Engineer: The target is a DUF2000 domain-containing protein from Actinomycetes.

Target sequence: MQTKVALVLREDLPTAHAANTSAVLALSLGGRIGDSVGRDGEDASGGVHPGLNTHPIPVLTASAQELHLLLERARTTEGVQFVSLTETARRARDYEDYLTDLKATGAEELEYLGVIVHGPRSSVSRLTRRFSLL

Starting minibinder: SEEEEDRDAELLDELVGLMQFGPADAETFRRFEELRERMAARRERWLALAEEIAPDIDEFDALAAADEELSRQ

Analyst: Every structure and binding outcome here is a computed prediction, not a measurement.

Engineer: What does E5R+F21E+A40N+L70Y do? In the binder, Glu5 forms salt bridges with the target's Arg129 and Arg130, Phe21 rests on Thr54, Ala40 grazes Ser132, and Leu70 lies against Arg130.

Analyst: Predicted affinity is far lower, so the starting design remains the incumbent. No reliable binding pose emerges. Placing an arginine opposite the target's arginines may cause repulsion, though the other mutations could contribute.

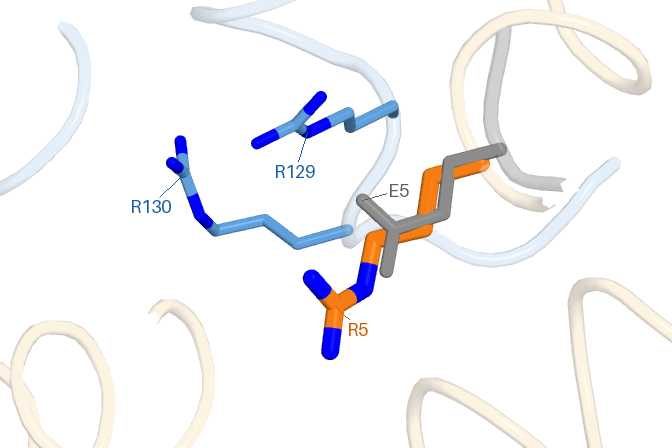
Binder mutation E5R near Arg129 and Arg130, with the old side chain gray, the new one orange and target residues blue. Each close-up shows one of several predicted models, with close polar atoms joined by dashes; the text follows the consensus of the predictions, so the two can differ.

Engineer: And F21Y+L63F+L70F? The binder's Leu63, in helix 3, sits against the target's Gln65 and Glu66.

Analyst: That is a large predicted loss. Tyr21 adds a hydrogen bond to the target's Asn53 backbone, Phe70 stays on Arg130, and Phe63 shifts to Leu69. The binder's Trp46 loses touch with Leu69 and Phe131, suggesting that the bulkier rings disturb neighboring packing.

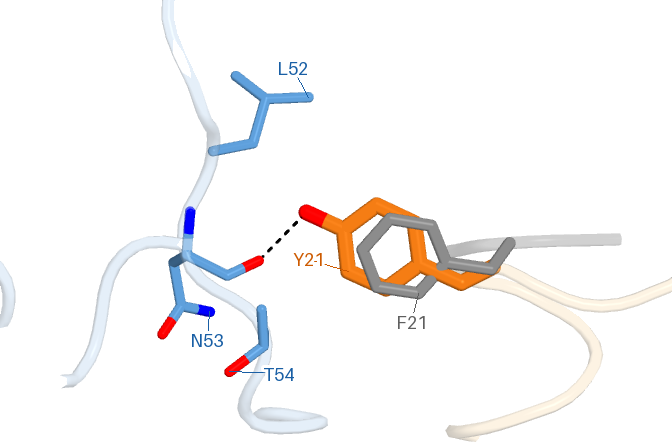
F21Y beside the target's Leu52, Asn53 and Thr54.

Engineer: What about A9L+R43G+E59A? Binder Ala9 brushes the target's Lys4 and Ser125, and Glu59 leans on Gln65. Arg43, in helix 2, pairs with Glu11 and Glu66 and rests on Phe131.

Analyst: Computed binding goes down sharply. Leu9 reaches the target's Ser125 and Arg129, but Gly43 and Ala59 hardly meet the target. Losing Arg43's salt bridges is a plausible cause, and glycine also tends to destabilize helices.

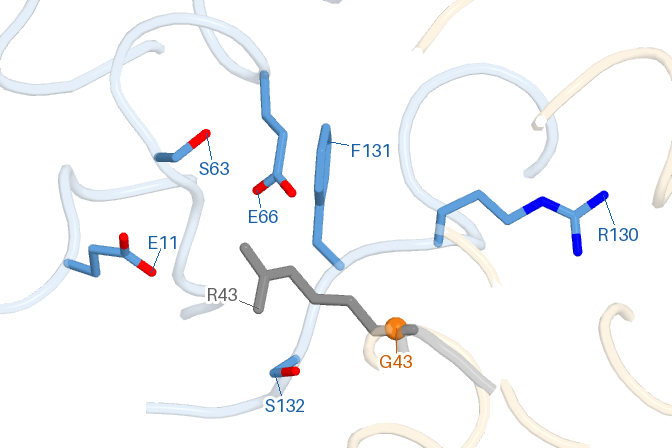
R43G with the target's Glu11, Glu66 and Phe131.

Engineer: How does L12K+D13N+R43W fare? In binder helix 1, Leu12 nestles against the target's Pro58 and Leu133, while Asp13 pairs with Lys4 and Arg121.

Analyst: It is much less likely to bind, by the model, and has no dependable pose. The mutations put a charge into a hydrophobic contact and remove charges that complement the target. Any of these could be costly.

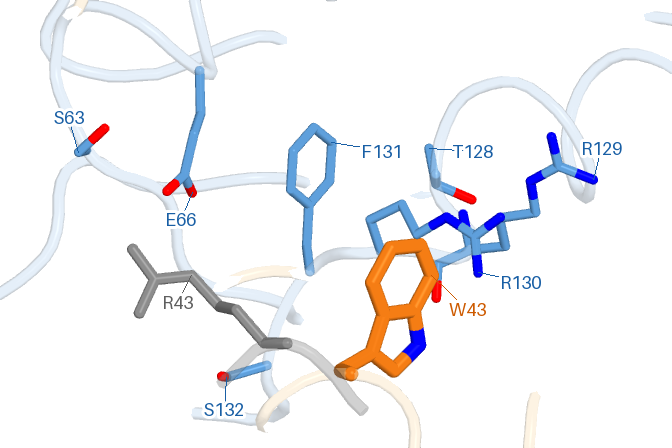
R43W, laid onto the earlier design's pose, near the target's Glu66, Arg130 and Phe131.

Engineer: Take R43M+E59I+F60Y+D67Q. Binder Phe60 lies across the target's His68, Leu69 and Glu72. Asp67 forms salt bridges with Arg73, Arg129 and Arg130, plus a backbone hydrogen bond with Arg130.

Analyst: Expect a far weaker binder. The model cannot place it with confidence. Methionine and glutamine roughly preserve the shapes they replace but lack charge, so lost salt bridges are a reasonable suspect.

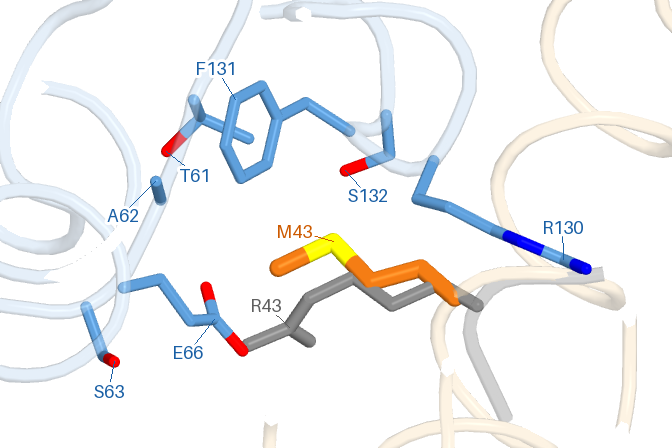
R43M near the target's Glu66, Phe131 and Ser132.

Engineer: What happens with E10Q+F60W+D67S+L70F? Binder Glu10 only skims the target's Arg121.

Analyst: Predicted affinity falls a long way. Gln10 has no stable contact, Trp60 trades the target's Glu72 for Gln65, and Phe70 stays on Arg130. Ser67 hydrogen-bonds to Arg130, which probably cannot replace aspartate's salt bridges. Binder Trp46 again loses Leu69 and Phe131.

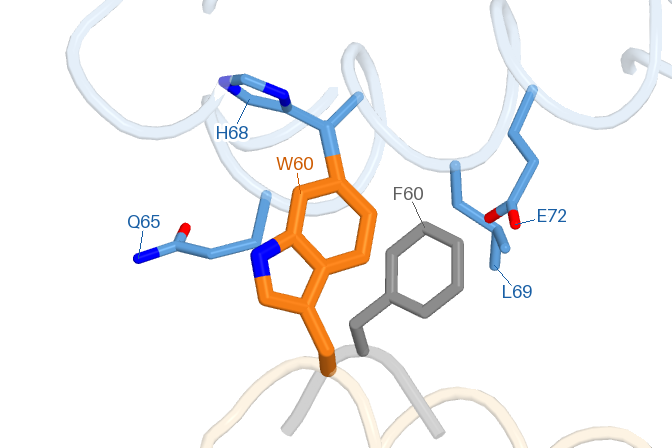
F60W against the target's Gln65, His68, Leu69 and Glu72.

Engineer: And E5V+D58S+S71D? Binder Glu5 pairs with the target's Arg129 and Arg130, Ser71 hydrogen-bonds to both, and Asp58 sits in a loop without lasting target contact.

Analyst: Computed binding goes up, and this variant becomes the incumbent, with all three mutations carried forward. Val5 packs against the target's Arg129. Asp71 also rests on Arg129 and forms salt bridges with it and Arg126, while Ser58 stays out of contact. Arginine offers both a charged tip and a nonpolar stem, and this combination may serve both well, though no mutation can be credited alone.

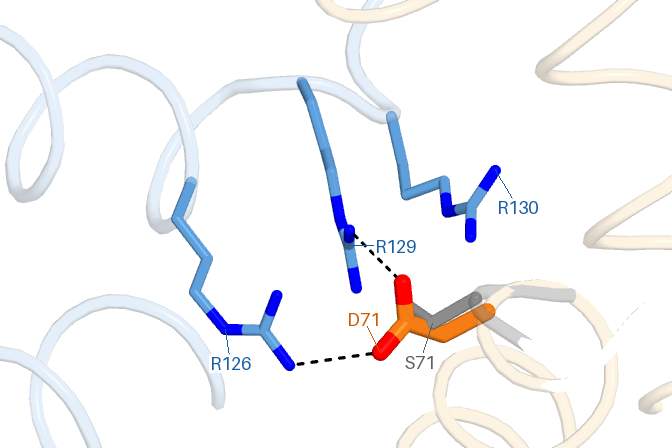
S71D among the target's Arg126, Arg129 and Arg130.

Engineer: What of E10Q+W46E+F60S? Binder Glu10 now pairs with the target's Arg121, and Trp46, in helix 2, contacts Glu66, Leu69, Arg130 and Phe131.

Analyst: The predicted loss is large, and no trustworthy pose remains. Replacing both aromatic rings probably strips away important packing, and Glu46 may also be repelled by the target's Glu66.

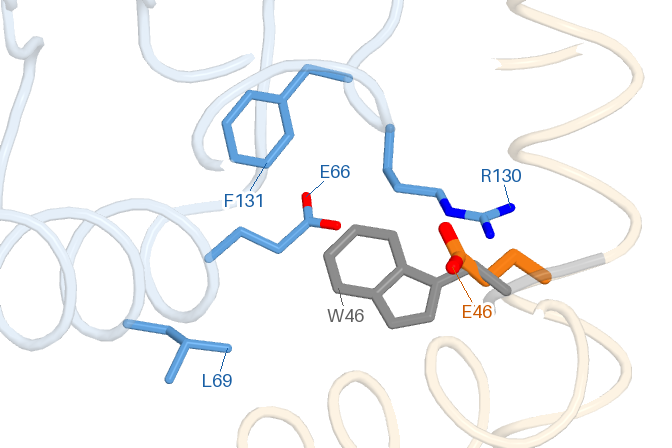
W46E with the target's Glu66, Leu69, Arg130 and Phe131.

Engineer: How about D6L+A9H+R36K+W46Y? Binder Asp6 has no steady partner, and Ala9 is barely in contact. Arg36 rests on the target's Leu133 and hydrogen-bonds to the backbone of Leu133 and Leu134.

Analyst: This is expected to be a stronger binder, and it takes over as the incumbent. Leu6 settles on the target's Ser125 and His9 on Arg129. Lys36 keeps the Leu133 packing and the Leu134 hydrogen bond, while Tyr46 retains only Arg130. Elsewhere, binder Arg43 gains contact with Ser132, Ala64 with Leu69, and Asp67 packs against Arg130. The added packing may outweigh what tryptophan provided, but the individual effects cannot be separated.

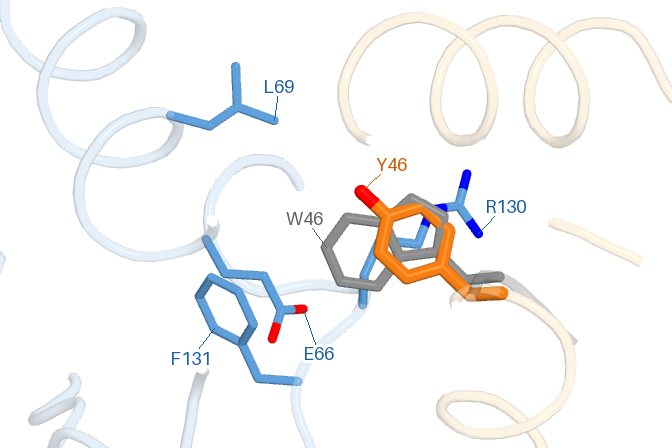
W46Y with the target's Glu66, Leu69, Arg130 and Phe131.

Engineer: Consider E59P+A64I+D67E, all in binder helix 3. The old residues meet the target's Gln65, Leu69 and arginine cluster, respectively.

Analyst: Predicted affinity is much lower. Pro59 scarcely reaches the target's Gln65, while Ile64 stays on Leu69. Glu67 keeps salt bridges with Arg73 and Arg129 but loses Arg130, and binder Glu2 loses its bridges to Arg129 and Arg130. Side-chain length may matter at 67 as well as charge, although proline could also perturb the helix.

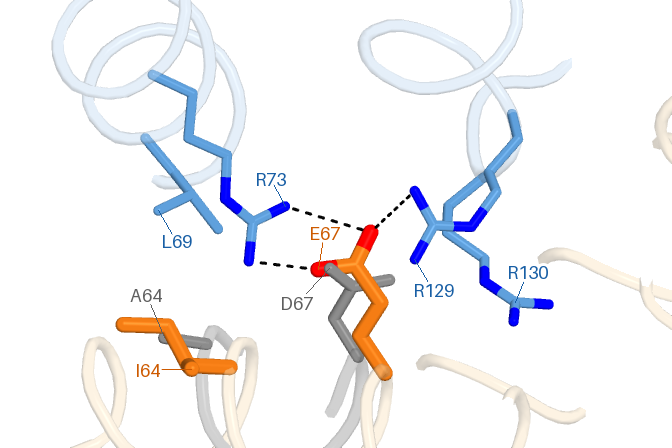
D67E and A64I near the target's Leu69, Arg73, Arg129 and Arg130.

Engineer: What does V5E+K36R+F60Y+L70R give? It restores the starting residues at 5 and 36, which touch the target's Arg129 and Leu133, and changes Phe60 on Leu69 and Leu70 on Arg130.

Analyst: Computed binding drops steeply. Glu5 regains its salt bridges as binder Glu2 loses its own, and Arg36 makes the same contacts as lysine. Tyr60 loses the target's Glu72. Arg70 brings positive charge close to Arg130, a likely source of repulsion.

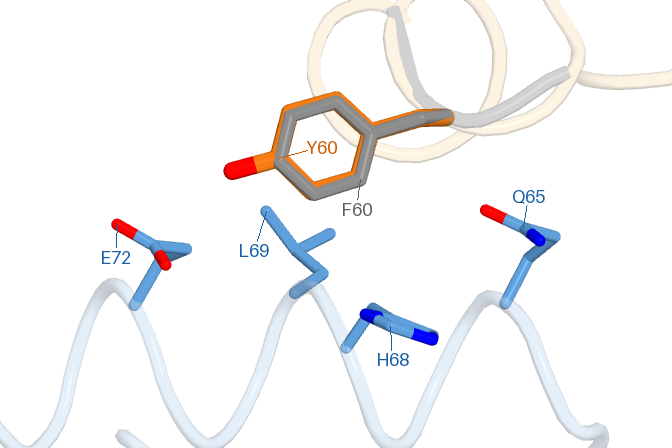
F60Y beside the target's Gln65, His68, Leu69 and Glu72.

Engineer: And L6Q+E59F+L63P? Binder Leu6 covers the target's Ser125, Glu59 touches Gln65, and Leu63 touches Gln65 and Glu66.

Analyst: By the model, it is far less likely to bind, with no convincing pose. Proline lacks the backbone NH needed for helical hydrogen bonding, so Pro63 may distort helix 3, which carries much of the interface.

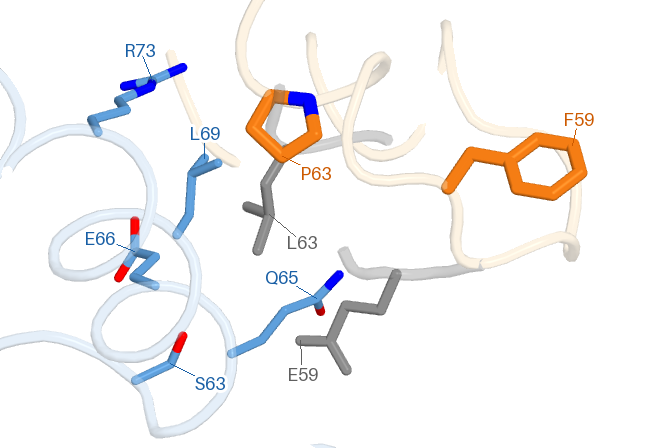
L63P and E59F near the target's Gln65, Glu66 and Leu69.

Engineer: How does E2D+E10D+L47Y+L63R compare? Binder Glu2 pairs with the target's Arg129 and Arg130, and Glu10 with Arg121. Leu47 just brushes Glu66, against which Leu63 packs.

Analyst: It brings a large predicted loss. Asp2 switches to the target's Arg126, Asp10 keeps Arg121, and Tyr47 hydrogen-bonds to Glu11 and Glu66. Arg63 makes only glancing contact, and binder Ala64 leaves Leu69. Looser packing along helix 3 may outweigh the new hydrogen bonds.

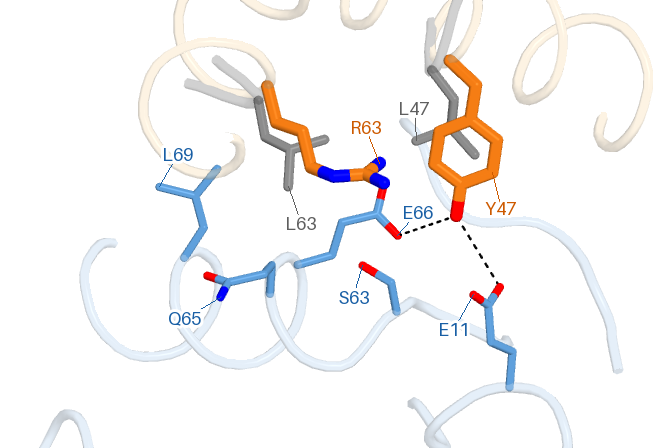
L63R and L47Y with the target's Glu11, Gln65 and Glu66.

Engineer: What about K36M+Y46E+F60L+D71S? Binder Lys36 holds the target's Leu133 and Leu134, Tyr46 rests on Arg130, Phe60 spans His68, Leu69 and Glu72, and Asp71 pairs with Arg126 and Arg129.

Analyst: It should be a much weaker binder, according to the model, and its placement is uncertain. Aromatic packing, a hydrogen-bond donor and an acidic partner for the arginines all go together, so the cause cannot be narrowed down.

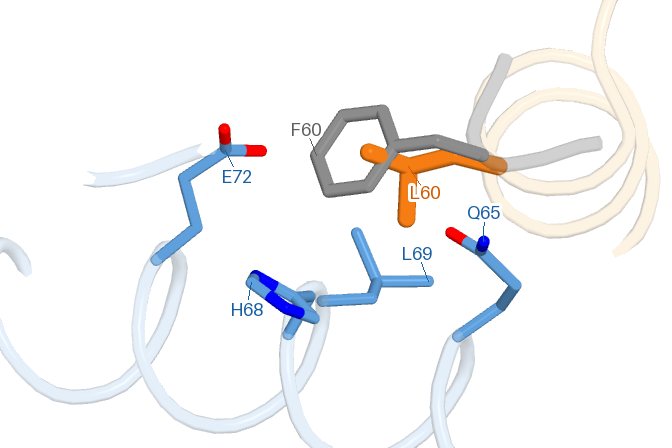
F60L near the target's Gln65, His68, Leu69 and Glu72.

Engineer: Take G17L+L47I+A64E+D67V. Binder Gly17 and Leu47 graze the target's Pro56 and Glu66, respectively. Ala64 touches Leu69, and Asp67 bridges the arginines.

Analyst: Predicted affinity is far lower. Leu17 packs against the target's Pro56, Ile47 has no steady contact, and Glu64 pairs with Arg73. Val67 merely rests on Arg130. An acid moved one helical turn away apparently does not make up for Asp67.

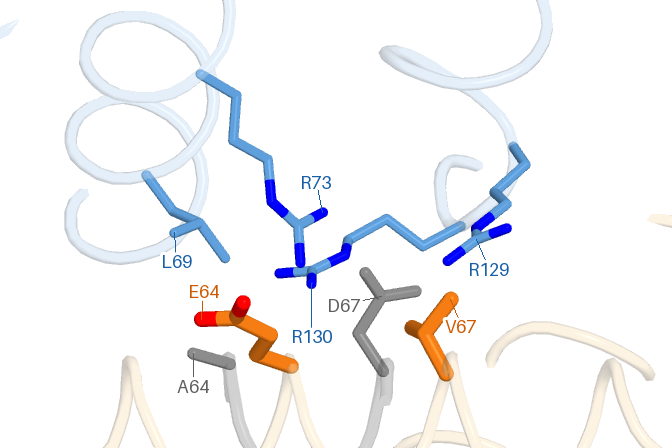
D67V and A64E near the target's Leu69, Arg73, Arg129 and Arg130.

Engineer: And E10W+F60L+D67Q? The old binder residues engage the target's Arg121, the patch around Leu69, and the arginine cluster, respectively.

Analyst: Computed binding goes down heavily. Trp10 lies against the target's Arg121 without a salt bridge, and Leu60 loses Glu72. Gln67 hydrogen-bonds to Arg73 and Arg129, while binder Glu2 loses its bridges and Asp71 trades Arg126 for Arg130. Neutral contacts seem a poor substitute for these charge pairs.

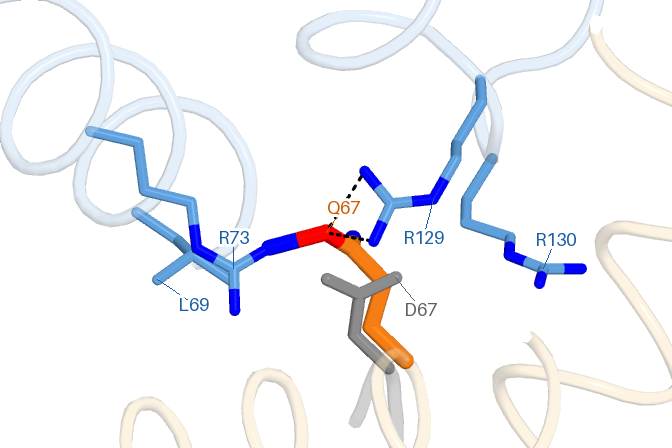
D67Q among the target's Arg73, Arg129 and Arg130, with Leu69 nearby.

Engineer: Which design comes out best overall?

Analyst: The incumbent, carrying E5V+D6L+A9H+R36K+W46Y+D58S+S71D. Its predicted affinity is far higher than the starting design's, and its interface is modelled with confidence.

Final sequence: SEEEVLRDHELLDELVGLMQFGPADAETFRRFEELKERMAARRERYLALAEEIAPDISEFDALAAADEELDRQ

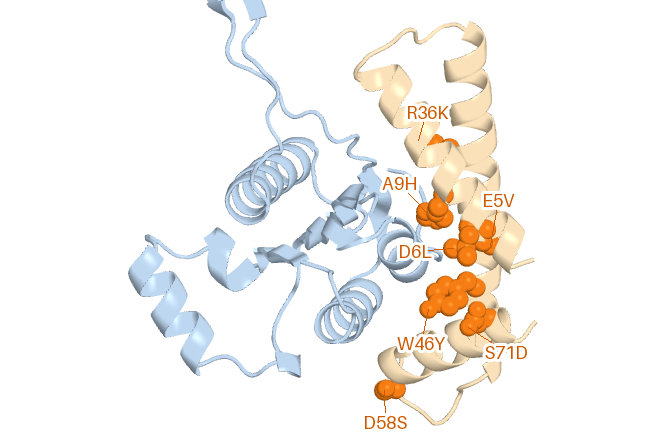
The final complex, with the target pale blue, the binder pale orange and side chains that differ from the start as orange spheres.

Engineer: What does this target want from a binder?

Analyst: The predictions favor acids facing its arginines: binder Asp67 toward Arg73, Arg129 and Arg130, Asp71 toward Arg126 and Arg129, Glu2 toward Arg129 and Arg130, and Glu10 and Asp13 toward Arg121. Binder Arg43 supplies the opposite charge for the target's Glu11 and Glu66.

They also favor packing around those pairs. Binder Val5, Leu6, His9 and Leu70 cover the target's Ser125, Arg129 and Arg130, joined by an aromatic ring at 46. Phe60, Leu63 and Ala64 fit the helix running through Gln65 and Leu69. Leu12, Val16, Phe32 and Met39 provide nonpolar cover for Pro58 and Leu133, while Gln20 and Lys36 hydrogen-bond to the target's backbone.

The predictions argue against arginine at binder positions 5 or 70, glutamate at 46, proline in helix 3, and replacing Arg43, Phe60, Leu63, Asp67 or Leu70. Every variant changes several residues at once, so these are patterns across variants, not isolated effects.